# Nanobody mutations at the interface with a TusA family sulfurtransferase

The target is a sulfurtransferase TusA family protein from Paracoccaceae.

Target sequence: MLYDHHLDVKGALCPIPVIKAKKVLAKMSNGQRLLVETSDPVAQLDIPHMCQQFGFTLLEVEEVGGGHTFLVQK

Starting nanobody, numbered sequentially along the chain: QVKLEESGGGLVQAGRSLRLSCAASEHIASLASMGWFRQAPGKERESVAVIIISRDRPSYADSVKGRFTISRDNAKKTLYLQMNSLKPEDTAVYYCAAIDRGGTPFSSWGQGTQVTVSS

Here is the predicted structure of the unmutated complex.
Amino acid sequence: MLYDHHLDVKGALCPIPVIKAKKVLAKMSNGQRLLVETSDPVAQLDIPHMCQQFGFTLLEVEEVGGGHTFLVQK
Amino acid sequence: QVKLEESGGGLVQAGRSLRLSCAASEHIASLASMGWFRQAPGKERESVAVIIISRDRPSYADSVKGRFTISRDNAKKTLYLQMNSLKPEDTAVYYCAAIDRGGTPFSSWGQGTQVTVSS
Repeated sequence: MLYDHHLDVKGALCPIPVIKAKKVLAKMSNGQRLLVETSDPVAQLDIPHMCQQFGFTLLEVEEVGGGHTFLVQK
Repeated sequence: QVKLEESGGGLVQAGRSLRLSCAASEHIASLASMGWFRQAPGKERESVAVIIISRDRPSYADSVKGRFTISRDNAKKTLYLQMNSLKPEDTAVYYCAAIDRGGTPFSSWGQGTQVTVSS
């Protein structure tokens, strides 16, 4: 899927990936997509929870070499 | 901020191929993402192809899937767009763009190269 923003937070631990994702999403226009690259296993819980809490759409989750990527639509 | 310069555009018959090049002023490996965008007359600029550099993972617009291929040569600091089976609808100015280290939007843009596909 295409994306408009790319946040690389591999190596960061909870709560940093969610804090940074929220900051980027706050600046995005509605309908834009953010790709988030993570390595913290907790991100599998934190990113979906953030999406549910703030009404973002989680379009895709992919397991990739020791981590996960998330495609989030504002 | 990385500087980008496109080349390889031109006038081509429908059904033919072109390859676009984008020379970067920095090593591509240091960028988060690169991509190709296009703008046809009277239309908004649209994404054509994007690539996650660290994973060498491309994504394509539905209108170009199976016809266009994004690739790169790290040694030459060059991003490519191979455009096969060109259609008149592909006529546009094509832009190379990048997400720099530390940024998240596509914020570095080339000047564009014109592609015109005649029927």

All structures and effects described here are computational predictions, not measurements.

## CDR1, CDR2 and CDR3 along the target's N-terminus

Step 1 mutates nanobody Ser33 to Ala and Thr104 to Ala, and is predicted to be strongly deleterious. In CDR1, Ser33 hydrogen-bonds to target Tyr3 and His6. In CDR3, Thr104 pairs its backbone with His6 and rests against Leu7 and Val24. Alanine removes both hydroxyls, and the variant has no reliable pose to show which loss matters.

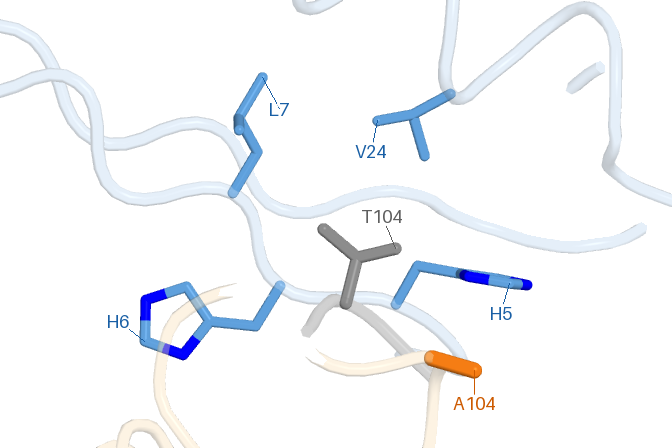
Thr104 to Ala, overlaid on the parent pose near His5, His6, Leu7 and Val24, with the old side chain gray, the new one orange and target residues blue. Throughout, dashed lines are the polar contacts of just the one model drawn; a bond that most other predictions lack is treated as absent in the text.

With Ser59 to Asn and Ile99 to Phe in step 2, computed binding falls sharply. Asn59 keeps a hydrogen bond to the target Met1 backbone but leaves Leu2, while Phe99, like isoleucine, contacts target His5 and His6. Nanobody residues 32, 51 and 52 lose their backbone hydrogen bonds, suggesting that the larger side chains disturb the fit.

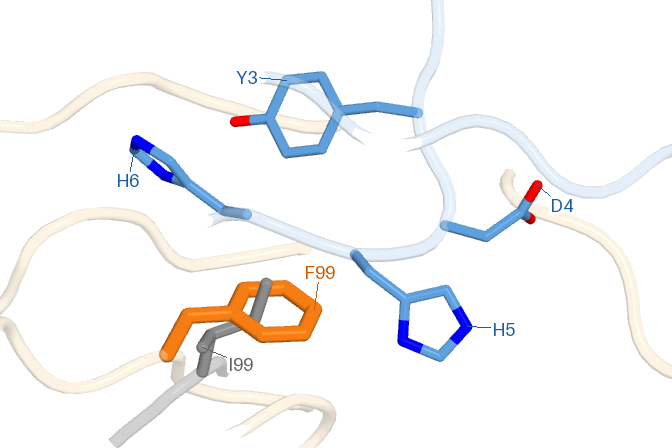
Ile99 to Phe beside target Tyr3, Asp4, His5 and His6.

Step 3, Ile99 to Leu alone, is expected to reduce affinity greatly. Leucine touches target His6 but no longer His5. CDR3 gains bonds to Asp8 and His5, yet nanobody Ile51, Ile52 and Thr104 lose their backbone bonds. Isoleucine's branching near the backbone may help hold the loop in place.

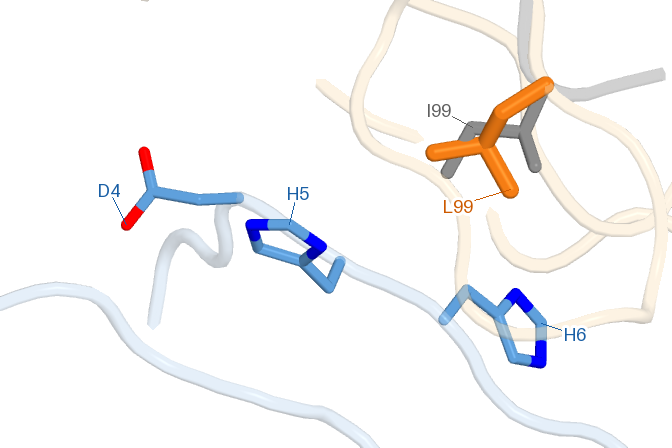
Ile99 to Leu near target Asp4, His5 and His6.

Pro105 to Phe, in step 4, is predicted to be beneficial and enters the parent sequence. Proline contacts only target His5, whereas the aromatic ring also reaches Val24 on a helix. Added nonpolar contact or a freer CDR3 backbone could explain the gain.

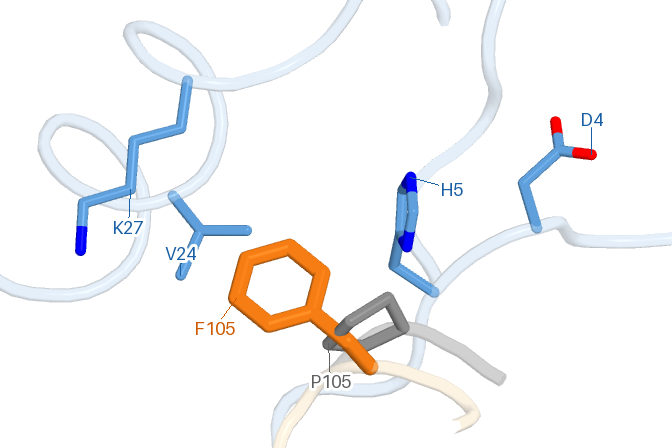
Pro105 to Phe with target Asp4, His5, Val24 and Lys27.

Step 5 combines Ser33 to Gly with Thr104 to Asn and is much less likely to bind, by the model. No dependable pose emerges. Glycine cannot supply serine's side-chain bonds to target Tyr3 and His6, and polar asparagine seems a poor partner for Leu7 and Val24.

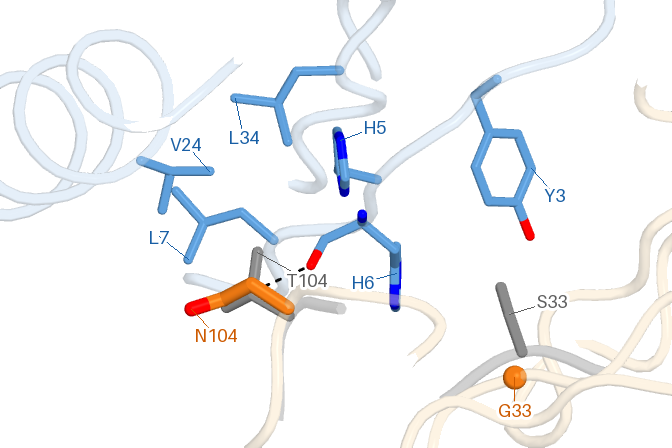
Thr104 to Asn and Ser33 to Gly near target Tyr3, His6, Leu7 and Val24.

## CDR2 against the target's strands, with CDR1 and CDR3

In step 6, Ser33 to Thr with Arg55 to Thr is predicted to be highly damaging. Threonine keeps the hydroxyl at 33 but adds a methyl that might crowd target Tyr3 and His6. At 55 it is much shorter than the arginine lying against target Val64 and Thr69. Without a trustworthy pose, both explanations are tentative.

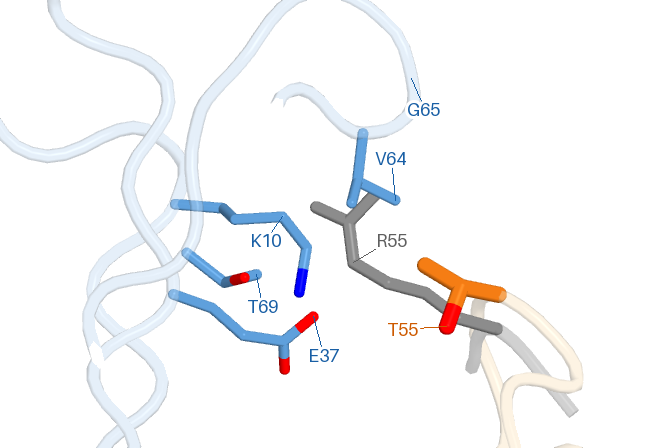
Arg55 to Thr near target Glu37, Val64 and Thr69.

Computed binding drops steeply in step 7, with Ser54 to Thr and Ile99 to Arg. In the parent, Ser54 hydrogen-bonds to target Glu37 and Ile99 rests on His6. The variant cannot be placed confidently, but a long, charged residue at 99 plausibly disrupts a site where even leucine fares badly.

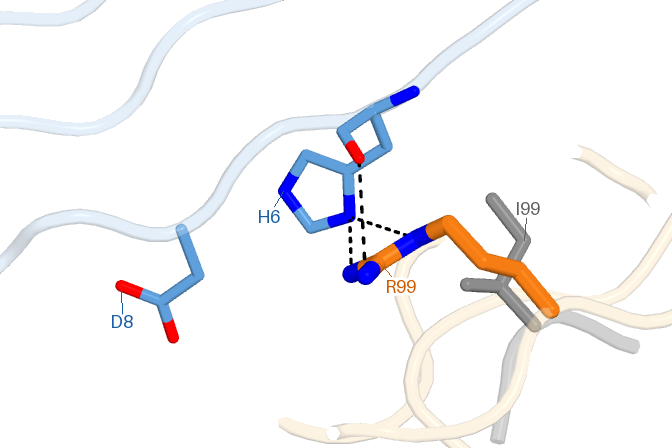
Ile99 to Arg beside target His6 and Asp8.

Step 8, Ile52 to Pro with Thr104 to Leu, is expected to reduce affinity severely. Pro52 still contacts target Tyr3 and Leu35, but the backbone bond to Tyr3 disappears, consistent with proline's lack of an amide hydrogen. Leu104 retains His6 and Val24 but leaves Leu7. Nanobody Arg57 also loses its salt bridge to target Glu60, and Ile99 its contact with His6.

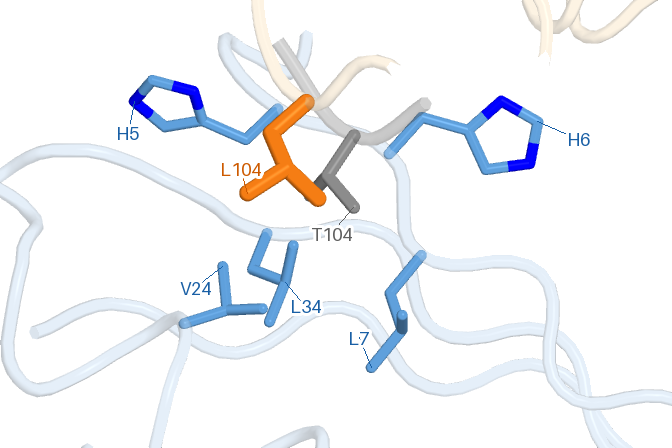
Thr104 to Leu among target His5, His6, Leu7, Val24 and Leu34.

Ile51 to Ala with Thr104 to Ile, step 9, is predicted to be deleterious. Ala51 keeps the backbone bond to target Tyr3, and Ile104 reproduces threonine's interactions with His6, Leu7 and Val24. The contacts therefore leave the decline unexplained.

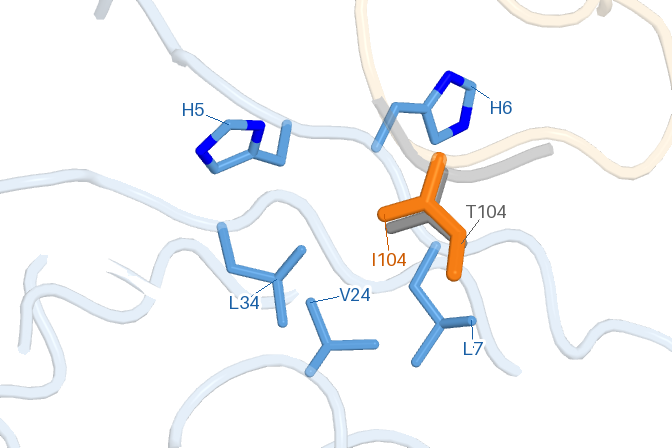
Thr104 to Ile among target His5, His6, Leu7, Val24 and Leu34.

## The rim of the interface and target Glu60 and Glu62

Step 10, Ala29 to Ser, is predicted to be neutral, and the parent keeps alanine. Neither residue makes steady contact with the target from this CDR1 position.

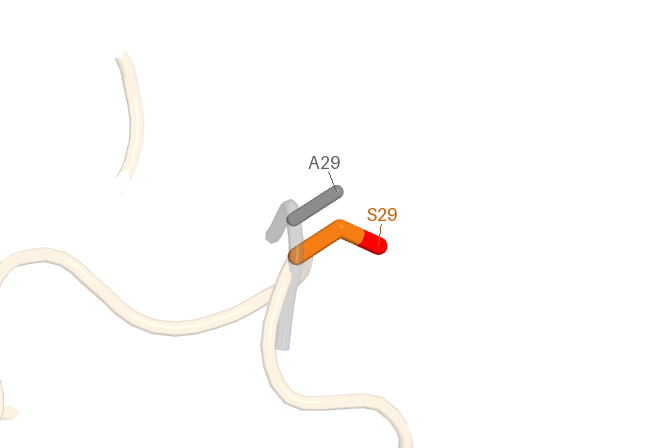
Ala29 to Ser, with no target residue close enough to draw.

Step 11 introduces Arg57 to Phe and Phe106 to Arg, a pair predicted to be very damaging. Phenylalanine cannot form Arg57's salt bridges with target Glu60 and Glu62, and arginine replaces a ring that lies against target Tyr3 and Asp4. No convincing pose is available to separate the effects.

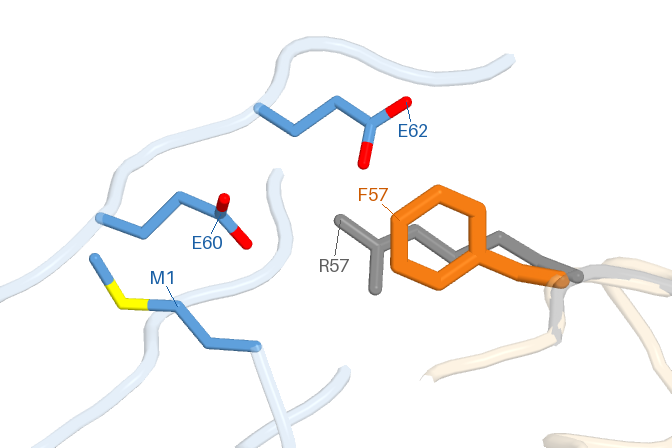
Arg57 to Phe, overlaid on the parent pose near target Met1, Glu60 and Glu62.

Computed binding goes up in step 12, with Arg57 to Ala and Ser107 to Asp, and both pass into the parent sequence. Alanine gives up the two salt bridges, and CDR3 position 107 has no steady target contact before or after. The contacts do not account for the gain, but the bridges appear dispensable here, which casts suspicion on Phe106 to Arg in step 11.

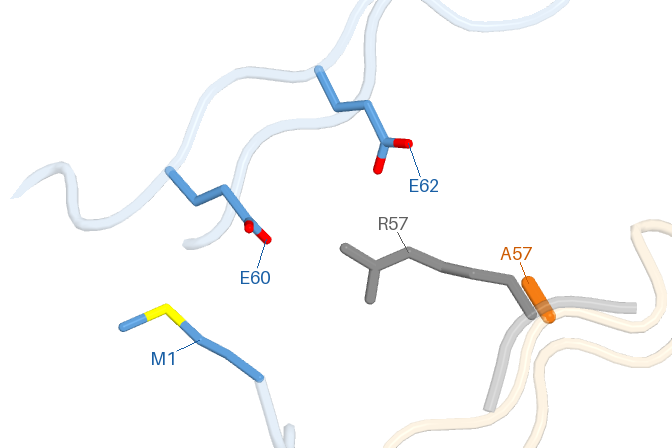
Arg57 to Ala near target Met1, Glu60 and Glu62.

In step 13, Arg55 to Leu with Ser59 to Ile is predicted to be tolerated without benefit, so neither is kept. Leu55 stays against target Val64 but loses the salt bridge that Arg55 makes with Glu62 in this parent. Ile59 exchanges the hydrogen bond to target Met1 for extra packing on Tyr3, and nanobody Ser54 regains its bond to Glu37. These changes may offset one another.

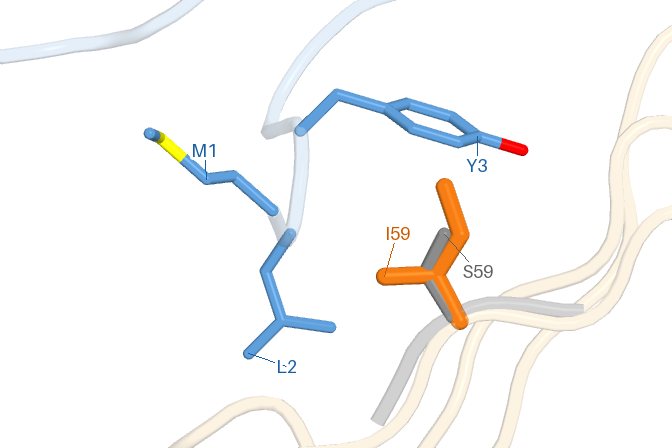
Ser59 to Ile beside target Met1, Leu2 and Tyr3.

## Around target His6 and the adjacent helix

Step 14, Ala32 to Gln with Ala57 to Arg, is expected to enhance affinity and becomes the parent sequence. Ala32 only grazes target His6, whereas the longer glutamine lies against it and hydrogen-bonds to its backbone. The restored Arg57 again bridges target Glu60 and Glu62. Either mutation could contribute.

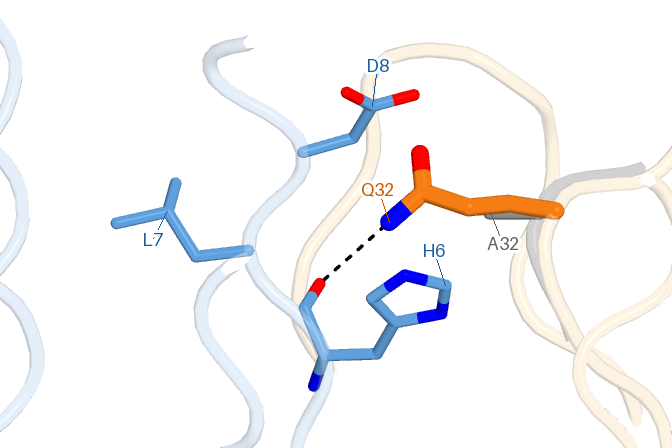
Ala32 to Gln near target His6, Leu7 and Asp8.

Computed binding is essentially unchanged by Ala29 to Ser with Phe105 to Thr in step 15, and the parent stands. Position 29 remains out of contact. Phe105 now touches target His5, Val24 and Lys27, while threonine contacts only His5 but hydrogen-bonds to it. A polar bond may thus substitute for the ring's wider packing.

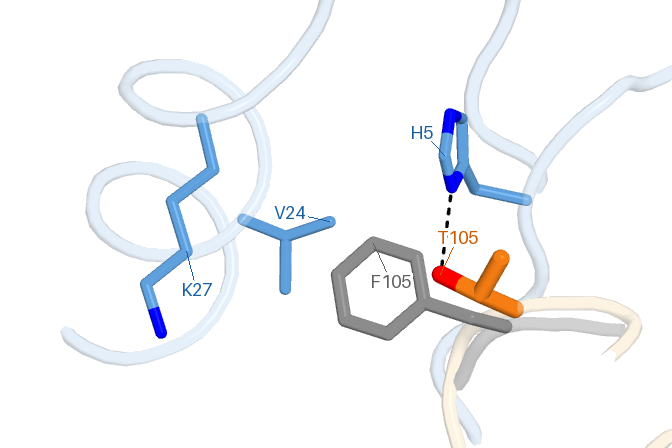
Phe105 to Thr with target His5, Val24 and Lys27.

Step 16, Arg55 to Lys with Thr104 to Arg, is far less likely to bind, by the model. Lys55 keeps target Val64 but trades the Glu62 salt bridge for a hydrogen bond to Thr69. Arg104 preserves the His6 backbone bond and Val24 contact and reaches Leu7, but brings its positive charge close to target Lys20. Repulsion is a plausible cause, though neither mutation is tested alone.

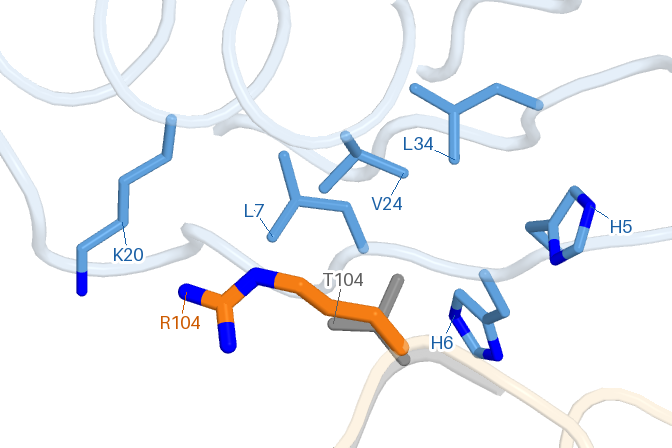
Thr104 to Arg near target His6, Leu7, Lys20 and Val24.

## What the predictions favor

The best design is that of step 14, carrying Ala32 to Gln, Pro105 to Phe and Ser107 to Asp. Its modelled interface is confident, and its predicted binding is far better than that of the start.

Final sequence: QVKLEESGGGLVQAGRSLRLSCAASEHIASLQSMGWFRQAPGKERESVAVIIISRDRPSYADSVKGRFTISRDNAKKTLYLQMNSLKPEDTAVYYCAAIDRGGTFFDSWGQGTQVTVSS

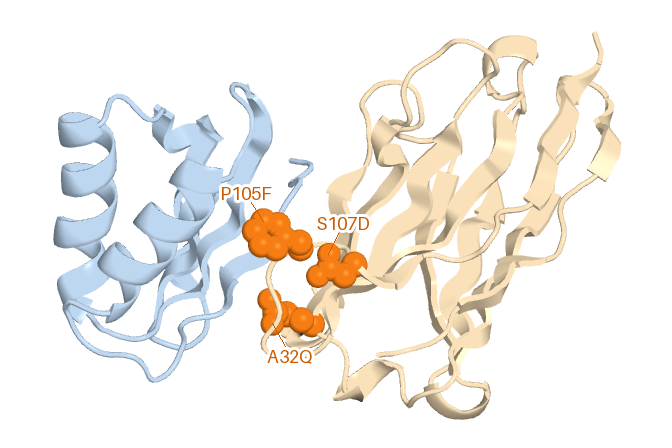
The final complex, with the target pale blue, the nanobody pale orange and side chains that differ from the start as orange spheres.

The predictions favor a binder that grips the target's N-terminal stretch, with backbone bonds from nanobody positions 51 and 52 to Tyr3 and from 104 to His6. Around these, they favor a small hydroxyl at 33, isoleucine at 99, threonine at 104 and an aromatic ring at 106, although only 99 is tested alone. Nonpolar Val50 and Ile52 cover target Leu2, Tyr3 and Leu35, and glutamine at 32 adds a bond to the His6 backbone. Position 105 accepts phenylalanine reaching the helix or threonine bonding to His5.

Arginines at 55 and 57 complement target Glu60 and Glu62, but each can be replaced in some combinations, and 59 can be serine or, alongside Leu55, isoleucine. The changes to avoid are reshaping the side chain at 99 and, on the evidence of paired mutations, replacing Ser33, putting proline at 52 or placing a positive charge at 104 or 106.